# Nanobody substitutions against a betaproteobacterial activator protein

The target was an activator protein from Betaproteobacteria, possibly a single domain of it.

Target sequence: MPFTASGPATVSKAGIPIGCTVVFTGTIDGAGKLLITSASFSGSALCKVIKANASVTSPWSGQVDSPIQLTLDNVSVNVSAPFVGGQCGPSKVTAQIRESDGETIIGLNSITLSGGCSMTGALTTSPYMHISP

Starting nanobody, numbered sequentially along the chain: QVQLQESGGGLEQPGGSLRLSCATSGVIFNNNIVGWYRQAPGKQRELVATFNTYGIPNYADFVEGRFTISRDNAKNTVYLQMNGLRPEDTAVYYCHATVWSRRENGFFRYWGQGTQVTVSS

Folding the sequences together gives this model.
């Protein structure tokens, strides 16, 4: 089943934060297995230097582990900026997922990627996903 | 308890200006995400402008420099200055906050009741 997840996020590399609107695109199955096949960063001009390495052939994979936890693997982005740029990840990270007020929210709470990187954000899925048992 | 209350909406002509205010309680702006979303009839709610957890503003592409988000920490108030209004800006504007809860181990998203902005052609 196709889905998107979108919302505000901050990508930090070497202590320098970049605030963006993020959209993840992918699929989820009935067992809570996710494949994120693209991620885009928009908003300020600095967001254009962030490119996700997610693709159909090299997706970020995920598993809903519980009604509140999502594990994502192969998470990676490249920051194409002089002096402070470089590769973030690939890394396995733990995110939150939950249903709240008719929305399904993926929460990234300072998730750490290799390369001196982190992400913080709150993304709403479309469509709504019922994740409670 | 988190409470968000918007004000400042109304009817405006194209090219006009409005300033939206969001009075907040129970939200510490630092380390949380606060800002503005909008929803036009029959459309999904979309991000307009937010402050991230570092207090850095982020704007949707359609803002095109016309709107400015600001905040007054002493008054617990978030503002959206809207200039160069267009008919496509017609929507209900919602204040939002995403708040980290250590007890619940996650982010919680809160919404105000909304304030209508109408830009007539």

All structures and binding effects described here were predicted by computation, and none was measured.

## The CDR2 and CDR3 loops

In trial 1, Tyr54Arg/Arg109Asn, in the binder's CDR2 and CDR3 respectively, was predicted to disfavor binding. The pair moved a positive charge from one loop to the other. Neither the starting design nor the variant could be placed reliably on the target, so no contacts explained the difference. The starting design remained the template, the best design so far and the basis of the next trial.

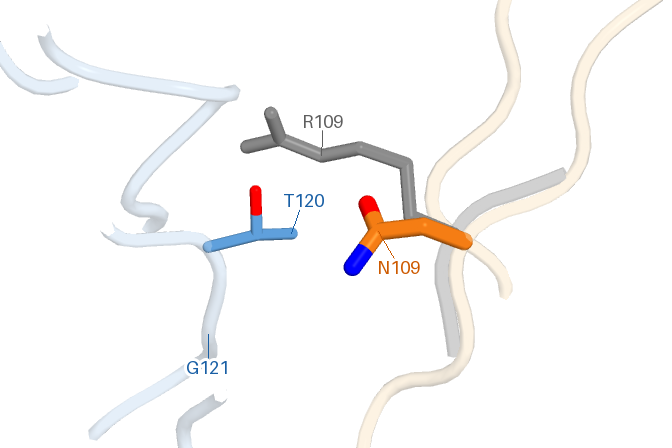
Arg109Asn near target Thr120 and Gly121, with the old binder laid onto the new pose; close-ups show old side chains in gray, new ones in orange and target residues in blue. Throughout, dashed lines are the polar contacts of just the one model drawn; the description keeps to bonds found in a majority of the models.

In trial 2, the Trp100Arg/Arg109Pro form was predicted to perform worse than the template. Both substitutions lay in CDR3, where they exchanged a large aromatic ring for a charged chain and introduced a backbone-restricting proline. The binding position stayed uncertain, and the pair was discarded.

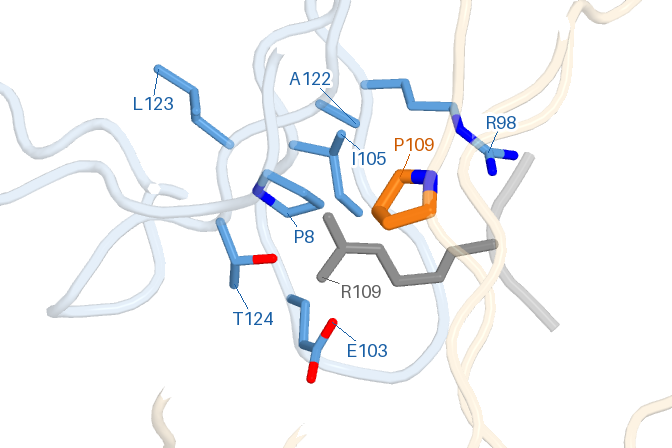
Arg109Pro, with target residues including Arg98, Glu103, Ile105 and Thr124.

Applied to CDR2 in trial 3, Thr50Glu/Asn58Tyr was predicted to be detrimental. It replaced small polar residues with a longer acid and a bulky aromatic. Without a dependable model of the complex, the decline could not be traced to charge or size, and the template stood.

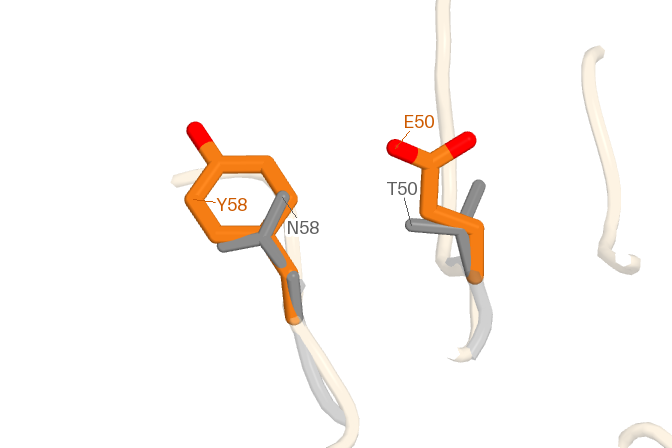
Asn58Tyr and Thr50Glu, with the old binder laid onto the new pose and no target residue close enough to draw.

In trial 4, Thr50Ile/Thr98Ser disfavored binding in the model. It made a CDR2 position more hydrophobic and removed a methyl group in CDR3. Again no clear binding mode emerged to account for the result, and neither substitution was kept.

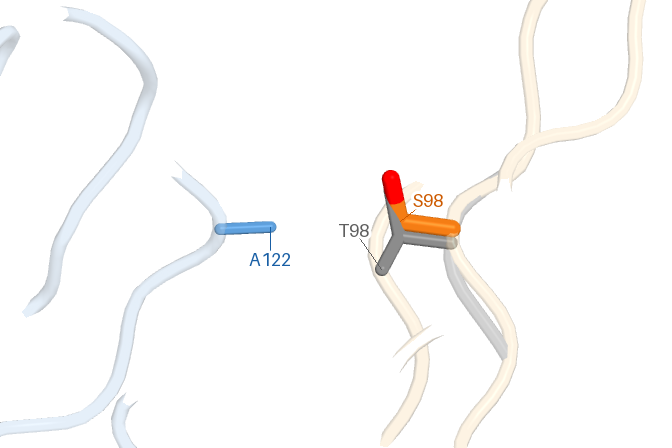
Thr98Ser beside target Ala122.

In trial 5, the Thr98Pro/Phe108Glu/Arg109Thr form was expected to bind less well than the template. These substitutions constrained the CDR3 backbone, removed an aromatic ring and made the loop more negative. Its placement on the target was unresolved, leaving the cause unknown and the template unchanged.

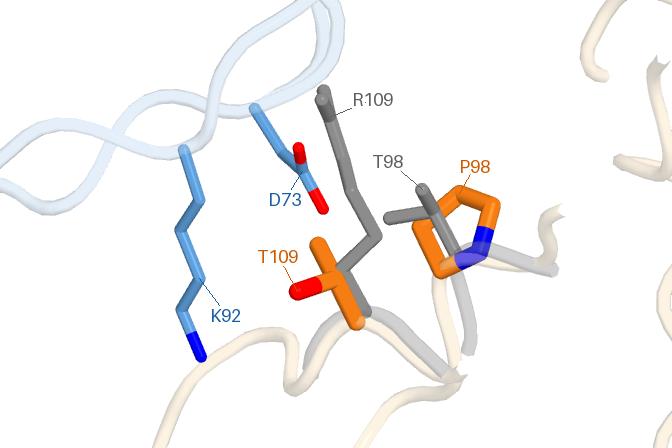
Arg109Thr and Thr98Pro near target Asp73 and Lys92, with the old binder laid onto the new pose.

In trial 6, Asn58Val/Phe107Val/Phe108Leu was predicted to be beneficial, and a well-defined complex appeared for the first time. In CDR2, Val58 rested against target Gly19 and Cys20. In CDR3, Val107 met target Ile105, while Leu108 lay against target Arg98. Compact aliphatic side chains may have fitted these strand surfaces more easily, although the trial could not show which substitution mattered. All three entered the template.

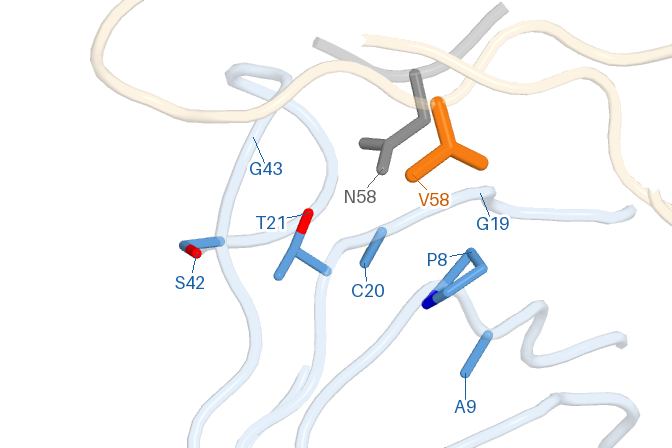
Asn58Val, with target residues including Pro8, Gly19, Cys20 and Thr21.

In trial 7, Thr50Ser/Leu108Phe favored predicted binding and was carried forward. In CDR2, the smaller Ser50 kept threonine's contact with target Pro8. In CDR3, the restored Phe108 lay against target Arg98 as leucine had, and neighboring Val107 gained a contact with target Gln96. An aromatic ring can offer arginine a broad, flat packing surface, which might have helped, but the two substitutions were not tested separately. Evidently the defined complex did not depend on leucine at position 108.

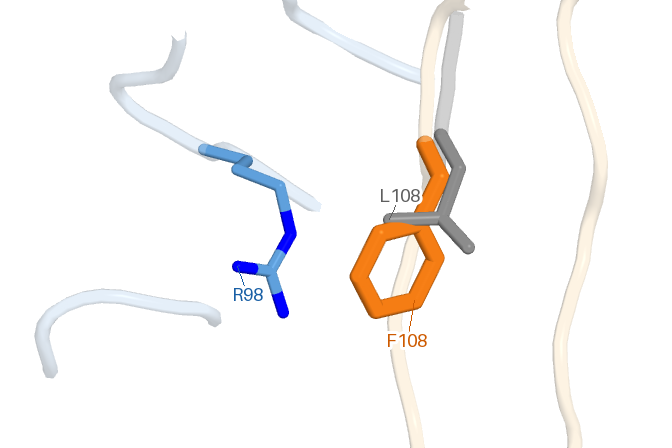
Leu108Phe beside target Arg98.

## CDR2 and the target's N-terminal strands

In trial 8, the Asn52Asp/Pro57Ile form was predicted to perform far better than the template and replaced it. Binder Asp52 hydrogen-bonded to target Thr10, as asparagine had. Binder Ile57 only grazed target Gly19, where proline had made no consistent contact.

Other differences lay farther away. Binder Tyr54 gained a hydrogen bond to target Ser110, binder Val107 reached target Ile97, and binder Arg109 settled against target Glu103, while binder Thr53 lost its packing with target Thr120. A carboxylate may have been a better acceptor for the threonine hydroxyl, or removing proline may have let CDR2 adjust. Neither substitution could be credited alone.

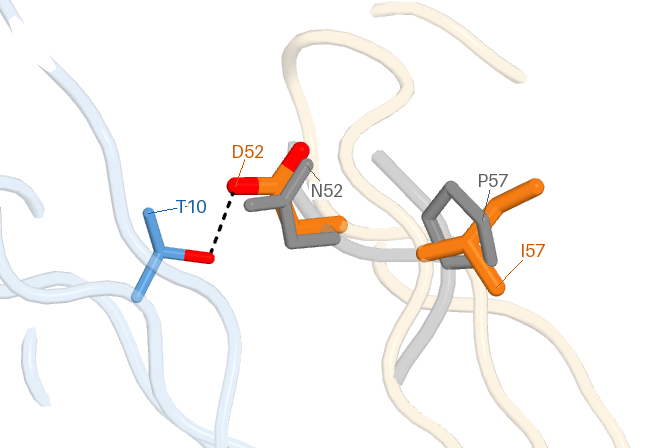
Asn52Asp and Pro57Ile, with target Thr10.

In trial 9, the CDR2 reversion Val58Asn was predicted to be neutral. Valine had packed against target Pro8, Gly19 and Cys20. Asparagine kept the Pro8 and Gly19 packing and hydrogen-bonded to target Thr10 and the backbone of Ala9 and Cys20. Binder Tyr59 also gained a backbone hydrogen bond to target Thr21.

However, binder Ser50, Val107 and Arg109 lost their packing with target Pro8, Ile97 and Glu103, respectively. These losses, together with the cost of stripping water from an amide, may have offset the new bonds. Added hydrogen bonds thus did not guarantee a better prediction, and the template retained Val58.

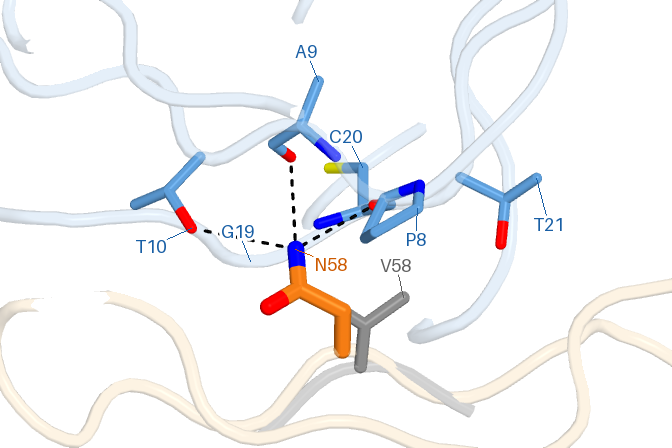
Val58Asn among target Pro8, Ala9, Thr10, Gly19, Cys20 and Thr21.

## CDR3 and its CDR2 companions

In trial 10, Thr53Ser/Arg109His strongly disfavored binding in the model. In CDR2, Thr53 had only brushed target Thr120, and serine made no lasting contact. In CDR3, Arg109 had packed against target Glu103 and Ile105 and hydrogen-bonded to target Thr124. Histidine kept the packing and touched target Ser100 but lacked the hydrogen bond. Binder Ile33 also lost contact with target Ala122.

Being shorter and mostly uncharged, histidine was plausibly a poor replacement beside an acidic residue, though Thr53Ser may have contributed. The pair was dropped.

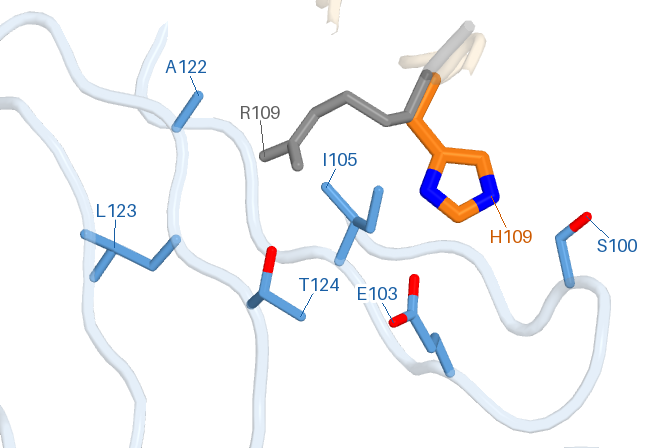
Arg109His, with target residues including Ser100, Glu103, Ile105 and Thr124.

In trial 11, the Ile56Leu/Trp100His/Val107Trp form was expected to bind far worse than the template, and the model no longer gave a reliable complex. In the template, Ile56 of CDR2 had covered target Thr10 and Pro17. Trp100 of CDR3 had lain across target Gln96, Gly107 and Asn109, hydrogen-bonding to Gln96. Binder Val107 had fitted against target Gln96, Ile97 and Ile105, with a backbone hydrogen bond to target Arg98.

Glycine leaves room for a broad ring, which histidine would fill less completely, while tryptophan at binder position 107 may have crowded a close backbone approach. Altered branching at position 56 was another possible cause. None of these substitutions was kept.

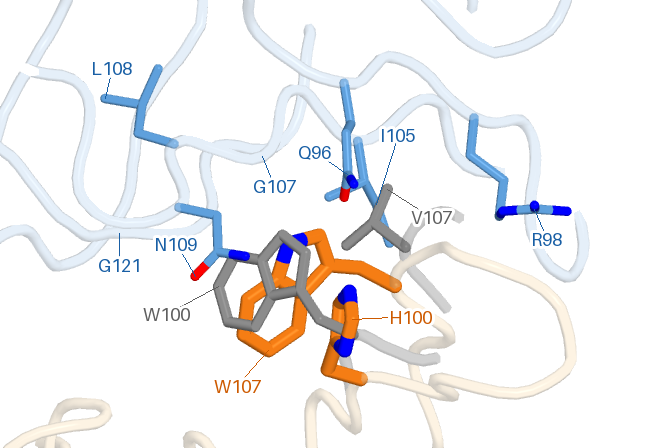
Val107Trp and Trp100His, with target residues including Gln96, Arg98, Ile105, Gly107 and Asn109.

In trial 12, Asp52Asn/Val107Tyr/Arg109Val was predicted to be highly detrimental and was rejected. The variant had no well-supported position on the target. Binder Asn52 had bonded to target Thr10 in an earlier template, so the CDR3 substitutions were plausible suspects, although losing the aspartate charge could also have mattered. Tyrosine again put a large ring where valine had fitted beside target Ile105, and Val109 could not reproduce arginine's hydrogen bond to target Thr124.

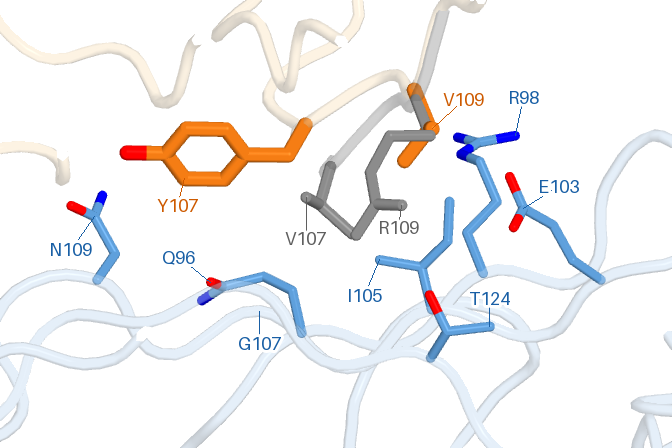
Val107Tyr and Arg109Val laid onto the earlier design's pose, with target residues including Gln96, Arg98, Glu103, Ile105 and Thr124.

## Around target Thr10 and Ala122

In trial 13, Asp52Lys alone, within CDR2, was predicted to disfavor binding greatly. Aspartate had hydrogen-bonded to target Thr10, whereas the lysine variant could not be docked with any certainty. Lysine is longer, oppositely charged and unable to accept a hydrogen bond through its protonated amine. The site therefore appeared to suit a short acceptor, and Asp52 stayed.

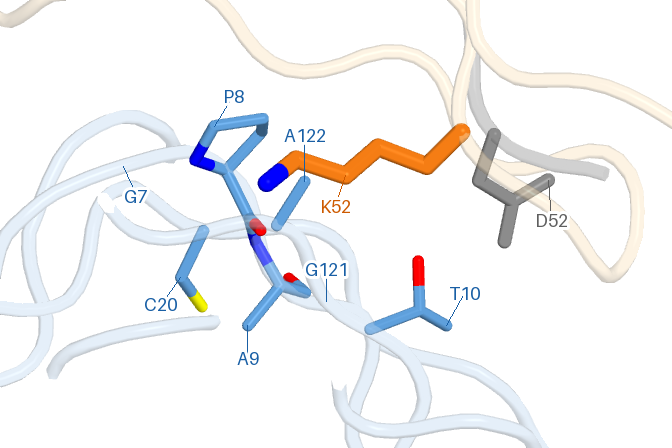
Asp52Lys laid onto the earlier design's pose, with target residues including Pro8, Ala9, Thr10 and Gly121.

In trial 14, the Tyr54Arg form was predicted to outperform the template and was adopted. At this CDR2 position, tyrosine had hydrogen-bonded to target Ser110, and arginine bonded to target Ser12 instead. Binder Val107 lost its contact with target Ile97. A flexible hydrogen-bond donor may have suited this polar patch better, although the exchange of partners did not fully explain the gain.

The same substitution had been part of the unfavorable pair in trial 1, alongside Arg109Asn and on a different template. That result had therefore been a poor guide to its individual effect here.

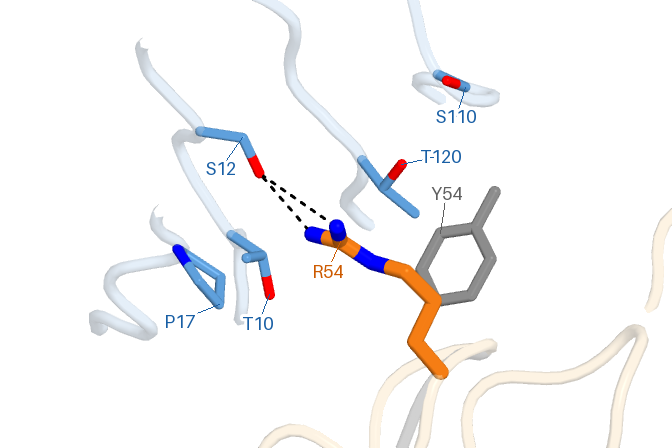
Tyr54Arg, with target residues including Thr10, Ser12, Pro17 and Ser110.

In trial 15, Ile33Val/Asp52Glu was predicted to be very detrimental. In CDR1, Ile33 had packed against target Gly121 and Ala122, and the shorter valine made no steady contact. In CDR2, Glu52 lay against target Pro8 in place of aspartate's hydrogen bond to Thr10.

Binder Trp100 gained packing with target Leu108 and Gly121 but lost its hydrogen bond to target Gln96. Binder Ile56 and Thr98 also parted from target Thr10 and Ala122, respectively. Each substitution changed a side chain by just one carbon, yet together they seemed to shift the fit across the interface. The template was retained.

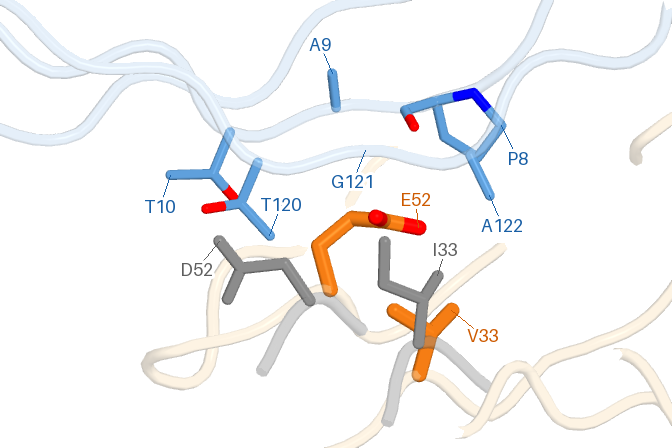
Ile33Val and Asp52Glu, with target residues including Pro8, Thr10, Gly121 and Ala122.

In trial 16, Ile33Val/Arg109Tyr, in CDR1 and CDR3, strongly disfavored predicted binding, and the complex again became uncertain. In the template, binder Arg109 had formed a salt bridge with target Glu103, besides packing against Ile105 and hydrogen-bonding to Thr124. Tyrosine could not supply that charge, and Val33 may again have fallen short of target Gly121 and Ala122. Their shares of the decline were unknown, and neither was kept.

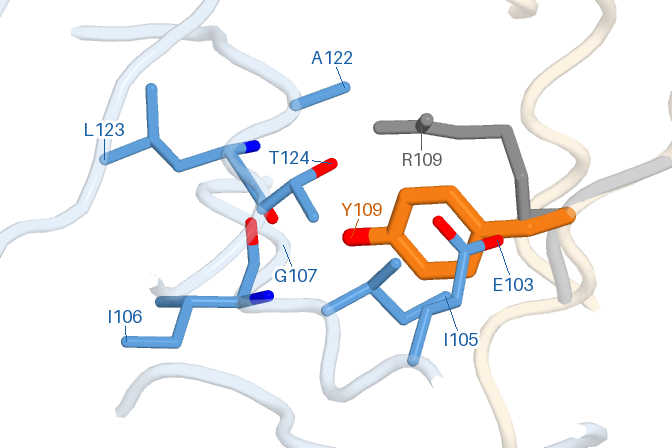
Arg109Tyr laid onto the earlier design's pose, with target residues including Glu103, Ile105, Ala122 and Thr124.

## The interface as a whole

The best design came from trial 14 and carried Thr50Ser/Asn52Asp/Tyr54Arg/Pro57Ile/Asn58Val/Phe107Val. It was predicted to bind far better than the starting nanobody, through a confidently modelled interface.

Final sequence: QVQLQESGGGLEQPGGSLRLSCATSGVIFNNNIVGWYRQAPGKQRELVASFDTRGIIVYADFVEGRFTISRDNAKNTVYLQMNGLRPEDTAVYYCHATVWSRRENGVFRYWGQGTQVTVSS

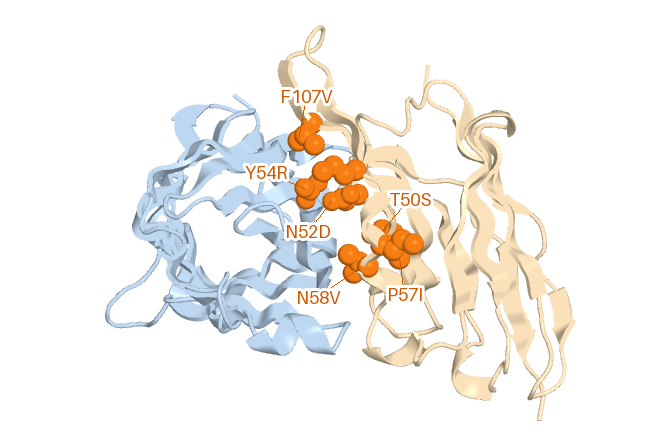
The whole final complex, with the target in pale blue, the binder in pale orange and side chains differing from the start as orange spheres.

In CDR2, the predictions favored a short hydrogen-bond acceptor, Asp52, facing target Thr10, and a long donor, Arg54, reaching target Ser12. Binder Ile56 covered target Thr10 and Pro17, and small Ser50 sat against target Pro8. Valine and asparagine served about equally at position 58. Ile57 accompanied a large gain despite making little contact itself.

In CDR3, the favored designs had broad Trp100 over target Gly107, compact Val107 beside target Ile105, aromatic Phe108 against target Arg98, and positively charged Arg109 at target Glu103 and Thr124. Binder Ile33 and Thr98 packed against target Ala122. Binder Leu47, Asp61, Asn105 and Trp111 also met the target but were never varied.

The predictions argued most directly against lysine at binder position 52. They also disfavored glutamate there, large aromatics at 107, a shorter side chain at 33, and replacement of Trp100 or Arg109, although that evidence came from combined substitutions. Overall, they favored side chains sized to the target's strand surfaces, with polar groups at the right reach for their partners.